# Mutations at the interface of a minibinder and a MarR-type domain

## The starting design

The starting design was an 85-residue minibinder modelled against an HTH marR-type domain-containing protein from Chloroflexota.

Target sequence: MQNNGRKLYFSLKSIFLHIDNQEKSLLAQYDLNIPRFYILMHVHEQPGVNYNELSDLMLCTRGNTTRVVRSMQKEGLLTRKVNNDDRRCYHLYLTDKGERIFTEVYIAYKQQIDRLLARFSEDELTSYTDICEHIEEVLTPIG

Starting binder sequence: QSREDVLEDLIGILIYIIYEDDDDYYDYEPDSYEFDENTGTLYMTVNGTPYTLGNGKLTDSVKGTTYTLSEEDYYDLKDLTKELQ

The two are predicted to dock like this:
């Protein structure tokens, strides 16, 4: 006998995968993958973010963040800077190239979100947002 | 900067070097690792292959081949291993 909890669980996974696949398809047109795009976005929104802060935003380990950031540095998308007081505490900034790529992709990214959700009414969007926020709160560990 | 942060940075750079240009997968985890503080040597296994970082050289321990390091990677790895010692 199926229970509604398991049905909800697999529905959430299916929804994530549909969104994830569409993001991958869009980002591939710009030679980006999901981690690289969200790093561009977070560094754009918070210039000077450090590795631990970025890892928290990415919900991944610092080791994985470091690996992807190193790849992005090699391609000229990011730069790192130290302050005079701590030469091993790096702060991250987009290069001019990184900013241009992010700005272009972000326009297409927002348009894709708008197209995906265009079939919902404003009342449906409000209701679904409220439901999803509650689900997320329940699933997030109490800090 | 904690010791674990330094180890994670070291591992992240090494995995980047080993799997250069593999952008489709960002959650690489080593099978195991061990840092020898006396020699400054890291031993790491990834997907069943053992690697050694020692004396500024990253080596595939099965074949004995050495990876070419950029100047930035060389000095970053040197600084990180020194901090772990």
């Amino acid at each position: 006998m199926q229970n509604n909890g398991r049905k909800l669980y697999f529905s959430l996974k299916s929804i994530f995968l549909h969104i994830d696949n569409q993001e991958k398809s869009l980002l591939a047109q710009y030679d980006l993958n999901i981690p690289r795009f969200y790093i561009l976005m977070h560094v754009h929104e918070q210039p000077g973010v450090n590795y631990n802060e970025l890892s928290d935003l990415m919900l991944c380990t610092r080791g994985n963040t470091t690996r992807v950031v190193r790849s992005m540095q090699k391609e000229g998308l990011l730069t790192r800077k130290v302050n005079n007081d701590d030469r091993r505490c790096y702060h991250l900034y987009l290069t001019d190239k990184g900013e241009r790529i992010f700005t272009e992709v972000y326009i297409a990214y927002k348009q894709q979100i708008d197209r995906l959700l265009a079939r919902f009414s404003e009342d449906e969007l409000t209701s679904y947002t409220d439901i999803c926020e509650h689900i997320e709160e329940v699933l997030t560990p109490i800090g | 900067q904690s010791r674990e942060d330094v180890l994670e940075d070291l591992i992240g750079i090494l995995i980047y070097i080993i799997y250069e240009d593999d952008d489709d997968y960002y959650d690489y985890e080593p099978d195991s690792y061990e840092f020898d503080e006396n020699t400054g040597t890291l031993y790491m296994t990834v997907n069943g292959t053992p690697y050694t970082l020692g004396n500024g050289k990253l080596t595939d321990s099965v074949k004995g081949t050495t990876y070419t390091l950029s100047e930035e990677d060389y000095y970053d790895l040197k600084d990180l291993t020194k901090e772990l010692q």

The binder's first helix lay against a basic, largely helical surface, with Asp5, Glu8 and Asp9 around target Arg62, and Ile13, Ile15 and Tyr16 against target Arg67 and Arg70. The following loop hydrogen-bonded to target Asn33, Asn64 and Arg67, while acidic residues of the second helix paired with target Arg70, Arg80 and Arg88.

All structures were predicted, and every effect was obtained by comparing computed assessments of the interface, without experimental measurement. Each mutant was built on the baseline, the best design up to that point, and ranked against it.

## Glu8Gln

Glu8Gln ranked higher than the starting design and became the baseline. In the first helix, glutamate had hydrogen-bonded to the backbone of target Arg62 and Gly63. Glutamine kept the Gly63 bond and packed against both residues, suggesting that a neutral amide suited this backbone contact. Binder Glu29 also gained packing with target Thr61, and binder Leu80 with target Arg88.

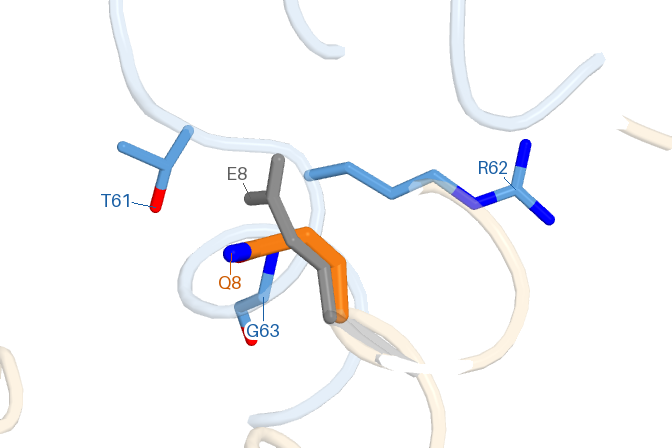
Glu8Gln beside target Thr61, Arg62 and Gly63, with the old side chain gray, the new one orange and target residues blue. Here and below, any dashes link polar atoms that lie close in one sampled model; the discussion ignores those that don't recur across predictions.

## Val6Trp

Val6Trp ranked about level with the baseline and was not kept. Valine, in the first helix, had no consistent target contact, whereas tryptophan reached target Arg88. Binder Glu29 stopped packing against target Thr61, which may have offset the gain.

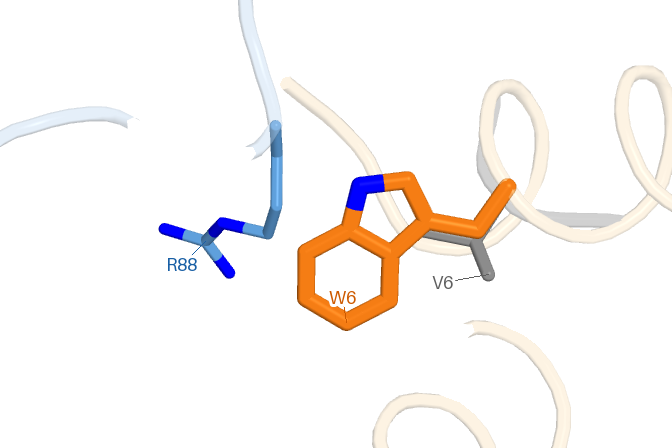
Val6Trp with target Arg88.

## Ile13His

With Ile13His, the design ranked far lower and was discarded. Isoleucine had rested against target Arg70 from the first helix, but the mutant could not be placed confidently on the target. A polar ring was probably a poor substitute for the branched hydrocarbon.

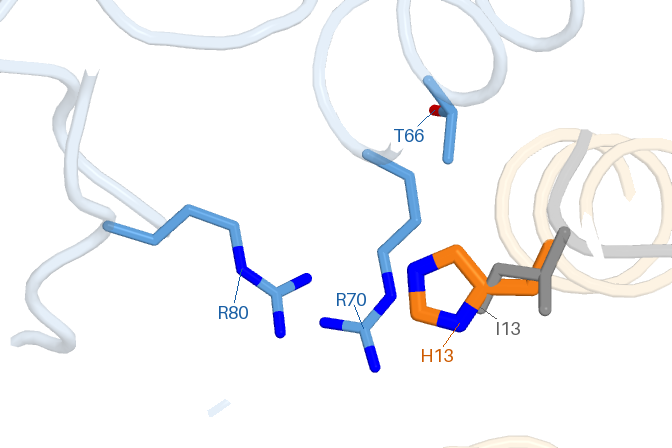
Ile13His with target Thr66, Arg70 and Arg80.

## Ile13Gln

Ile13Gln ranked lower and was also dropped. Glutamine exchanged packing on target Arg70 for a hydrogen bond, while binder Tyr16 and Asp73 lost target Lys74, and binder Asp23 lost its backbone bond to target Asn33. Both substitutions thus suggested that position 13 favored nonpolar packing.

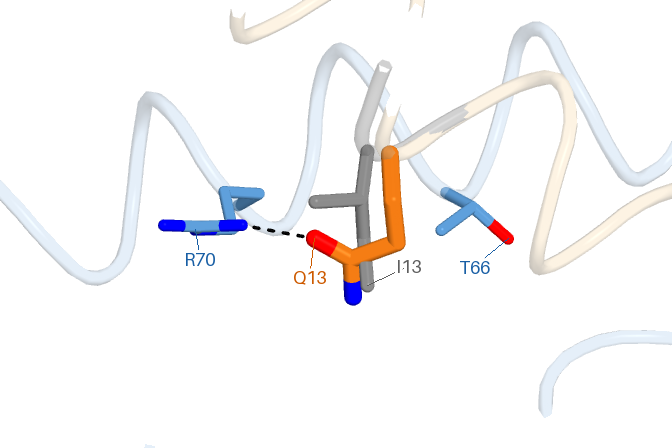
Ile13Gln with target Thr66 and Arg70.

## Gln1Thr + Asp5Glu + Asp21Glu + Tyr28Asp

This mutant ranked lower, leaving the baseline unchanged. Glu5 still touched target Asn52 and Arg62 but lacked aspartate's salt bridge to the latter. In the loop, Asp28 gained a salt bridge to target Arg67, yet binder Tyr16 and Tyr25 lost their contacts with that arginine, and binder Asp23 its bond to target Asn33. Residue 1 still lay against target Arg88, and residue 21 stayed uninvolved. No single cause was isolated.

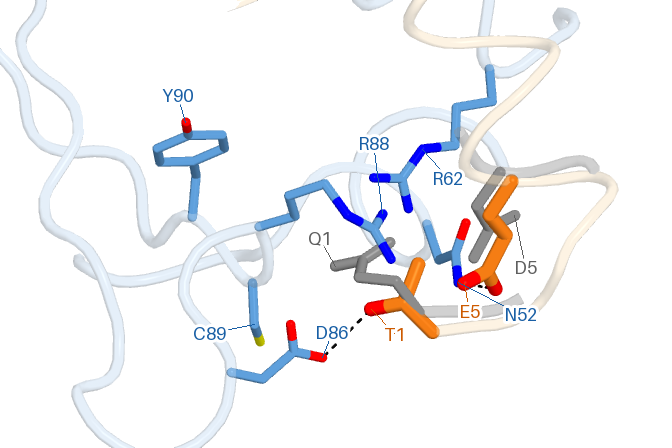
Asp5Glu and Gln1Thr with target Asn52, Arg62, Asp86, Arg88, Cys89 and Tyr90.

## Val6Ala + Gln8Val + Tyr25His + Glu29Phe

These mutations together ranked far lower and were rejected. No reliable binding arrangement was predicted. Valine could not reproduce the side-chain hydrogen bond from Gln8 to target Gly63, nor phenylalanine those from loop residue Glu29 to target Thr61 and Asn64. Either loss may have mattered, although Tyr25, whose backbone bonded to target Arg67, and the uninvolved Val6 changed too.

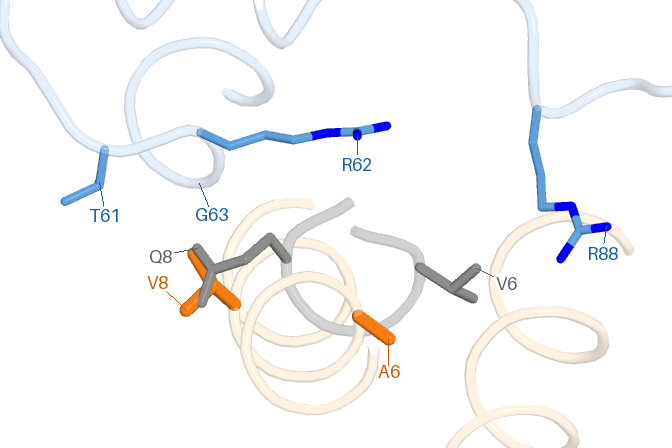
Gln8Val and Val6Ala with target Thr61, Arg62, Gly63 and Arg88.

## Gln8Arg + Tyr25Lys + Glu29Gln + Glu83Thr

The combination ranked far lower and was set aside. Its position on the target was uncertain. It introduced positive charges where Gln8 had met target Arg62 and Tyr25 had met target Arg67. It also removed the acids at 29, near target Thr61 and Asn64, and at 83, which grazed target Arg88. Repulsion from the basic surface was a plausible explanation.

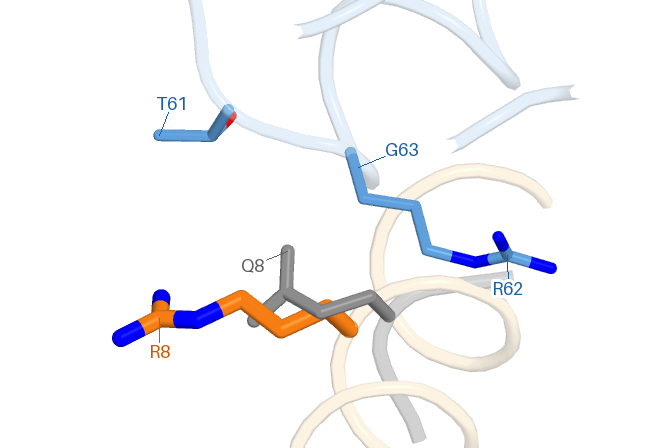
Gln8Arg with target Thr61, Arg62 and Gly63.

## Ser70Asp

Ser70Asp ranked higher and was carried forward. The serine, in a loop just before the second helix, had only brushed target Lys74. Aspartate formed a salt bridge with it, and binder Glu72 gained a hydrogen bond to target Gln73. The improvement probably came from supplying an acid within reach of the lysine.

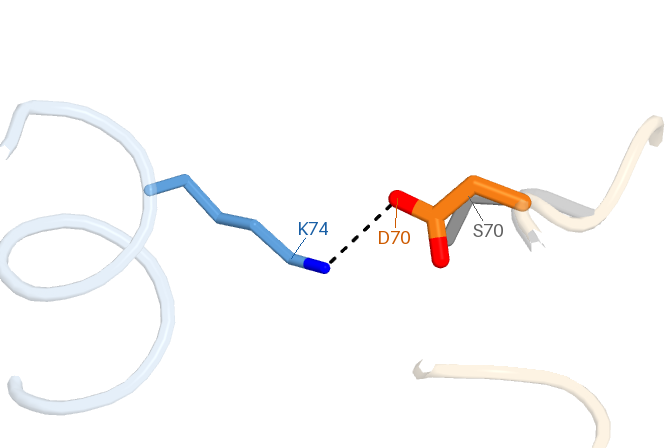
Ser70Asp with target Lys74.

## Asp27Asn

Asp27Asn left the ranking essentially unchanged and was not adopted. The loop aspartate had made only glancing contact with target Asn64 and Arg67. Asparagine did likewise and also brushed target Cys60, so the charge appeared to contribute little.

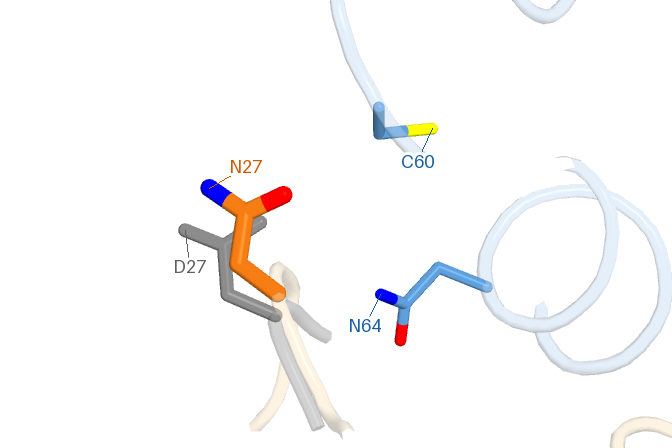
Asp27Asn with target Cys60 and Asn64.

## Asp23Val + Tyr28Phe + Glu72Asp + Asp73Met

This mutant ranked far lower and was discarded. In the second helix, Glu72 and Asp73 had between them formed salt bridges with target Arg70, Lys74 and Arg80. The shorter Asp72 and uncharged Met73 scarcely reached Arg70, suggesting that both length and charge mattered, although neither mutation was tested alone.

In the loop, Val23 gained contacts with target Arg67, and Phe28 kept the backbone bond to target Asn64. However, binder Tyr16, Tyr26 and Glu29 lost contacts with target Lys74, Arg67 and Asn64, respectively.

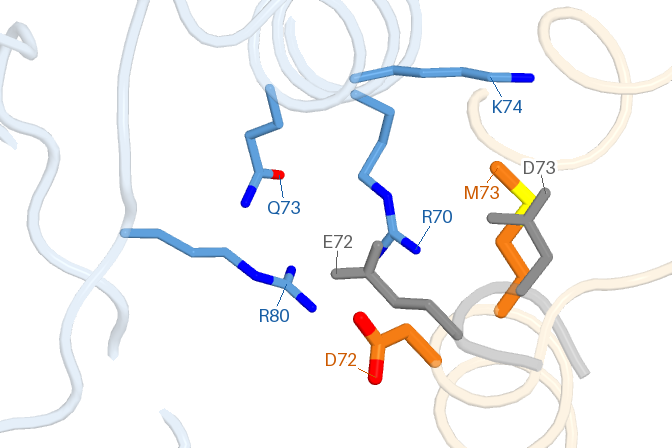
Glu72Asp and Asp73Met with target Arg70, Gln73, Lys74 and Arg80.

## Asp9Glu + Ile15Leu + Tyr16Asp + Glu29His

The resulting design ranked far lower and was not retained. The prediction offered no trustworthy placement. Tyr16 had spread across target Arg70, Ser71 and Lys74, a surface that aspartate was probably too small to cover. The other mutations altered the partners of target Arg62 and Thr66 (Asp9), Arg67 (Ile15), and Thr61 and Asn64 (Glu29), so responsibility could not be assigned.

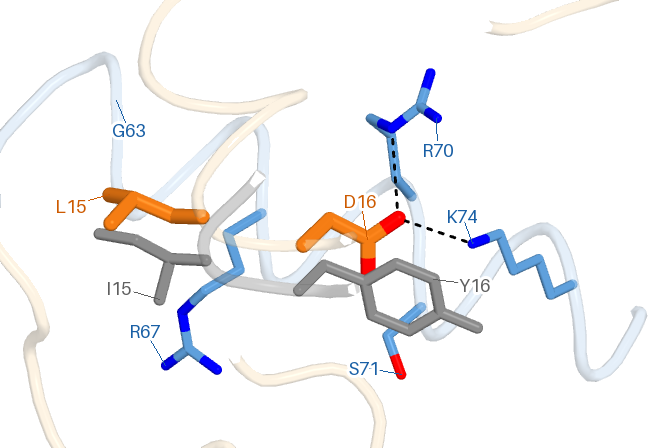
Tyr16Asp and Ile15Leu with target Gly63, Arg67, Arg70, Ser71 and Lys74.

## Asp79Trp

Asp79Trp ranked much the same as the baseline, which stood. Tryptophan turned a marginal contact between the second helix and target Arg88 into packing, while binder Glu29 lost its hydrogen bond to target Asn64. As at position 6, an aromatic ring against Arg88 brought no net benefit.

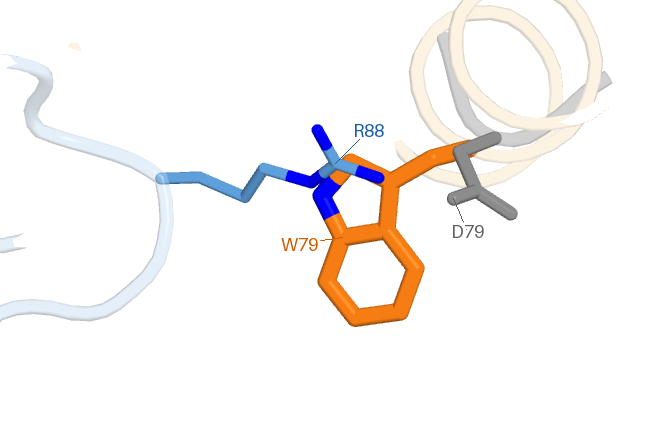
Asp79Trp with target Arg88.

## Gln1Met + Ser2Thr + Tyr28Met + Glu29Asp

This set ranked higher and became the new baseline. Met1 settled against target Arg88, which glutamine had hardly reached, while residue 2 remained without a steady partner. Met28 preserved the backbone bond to target Asn64 and added packing on target Arg67, and Asp29 kept the hydrogen bonds to target Thr61 and Asn64. The flexible methionines may have fitted along the arginine side chains, but individual contributions were not separated.

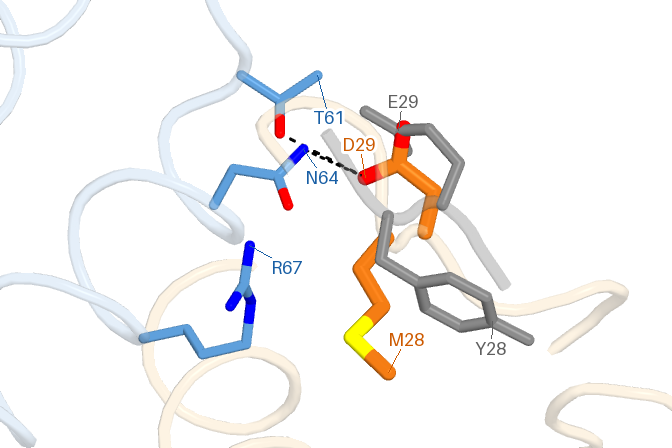
Glu29Asp and Tyr28Met with target Thr61, Asn64 and Arg67.

## Asp9Lys + Asp23Tyr + Tyr26Met + Asp70Ala

Far lower in rank, this mutant was rejected. It had no confidently modelled complex. Binder Asp9, Asp23 and Asp70 had formed salt bridges with target Arg62, Arg36 and Lys74, respectively, and the loop's Tyr26 had lain against target Pro35. Removing those acids, with a charge reversal at position 9, probably undermined complementarity to the target.

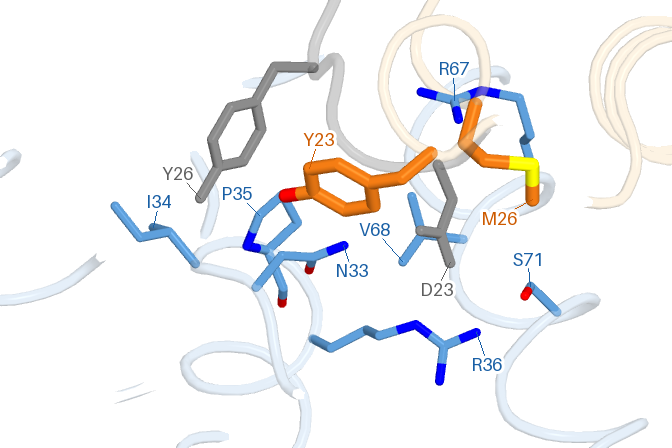
Tyr26Met and Asp23Tyr, laid onto the earlier design's pose, with target Asn33, Ile34, Pro35, Arg36, Arg67, Val68 and Ser71.

## Gln8Glu + Tyr16Asp + Met28Tyr + Thr66Val

These changes ranked far lower, and none was kept. Where the binder sat could not be predicted with confidence. Positions 8 and 28, facing target Arg62 and Arg67, reverted to residues the starting design had tolerated, and binder Thr66, in a strand, had no stable target contact. Suspicion therefore fell on losing the Tyr16 ring from target Arg67, Arg70, Ser71 and Lys74, although Tyr16Asp was never isolated.

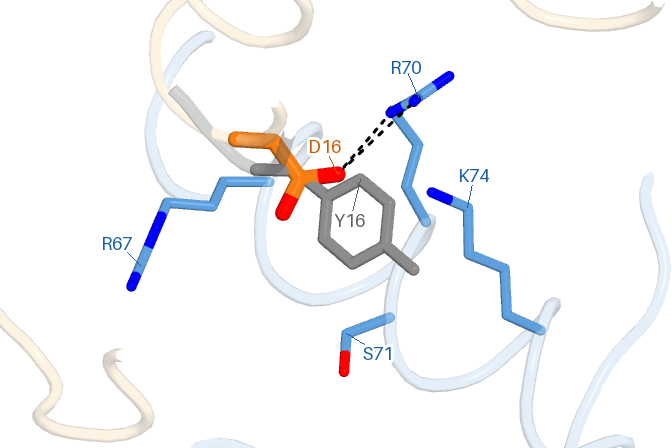
Tyr16Asp with target Arg67, Arg70, Ser71 and Lys74.

## Glu20Pro + Asp27Asn

The pair ranked higher and was adopted. Glu20 had lacked a steady partner, and proline only grazed target Ser71. Asn27 brushed target Cys60 and Arg67 as well as Asn64, while binder Glu72 gained a salt bridge to target Arg70. These small changes did not clearly explain the result. Asp27Asn alone had made little difference on an earlier baseline, so proline may have helped by restraining the loop, though it was not tested separately.

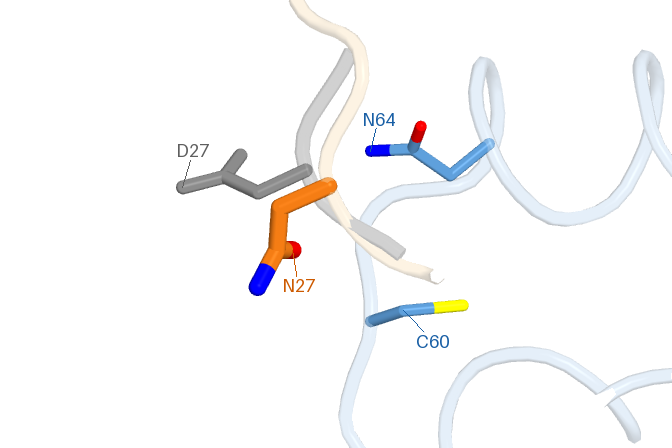
Asp27Asn with target Cys60 and Asn64.

## The final design

The best design carried Gln1Met + Ser2Thr + Glu8Gln + Glu20Pro + Asp27Asn + Tyr28Met + Glu29Asp + Ser70Asp. It ranked far higher than the starting design, and its interface was predicted with confidence.

Final binder sequence: MTREDVLQDLIGILIYIIYPDDDDYYNMDPDSYEFDENTGTLYMTVNGTPYTLGNGKLTDSVKGTTYTLDEEDYYDLKDLTKELQ

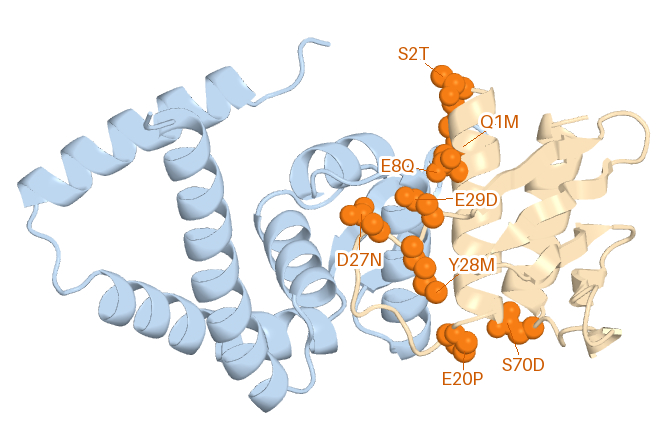
The final complex, with the target pale blue, the binder pale orange and side chains that differ from the start as orange spheres.

## What the predictions favored

The predictions favored acids placed within reach of the target's basic residues: binder Asp5 and Asp9 at target Arg62, Asp23 at target Arg36, and Asp70, Glu72, Asp73 and Asp76 across target Arg70, Lys74 and Arg80. Neutral glutamine was preferred at binder position 8, beside the backbone of target Gly63.

Nonpolar and aromatic packing accompanied these charges. Binder Ile13 covered target Arg70, Ile15 and Met28 met target Arg67, Tyr16 spanned target Arg67 to Lys74, and Tyr26 rested on target Ile34, Pro35 and Met58. The loop also supplied hydrogen bonds to target Asn33, Asn64 and Arg67.

The clearest change to avoid was a polar residue at binder position 13. Evidence from combined mutations also argued against shrinking Tyr16, shortening or removing the paired acids, and adding positive charge at the interface. Extra tryptophan packing against target Arg88 offered no predicted advantage.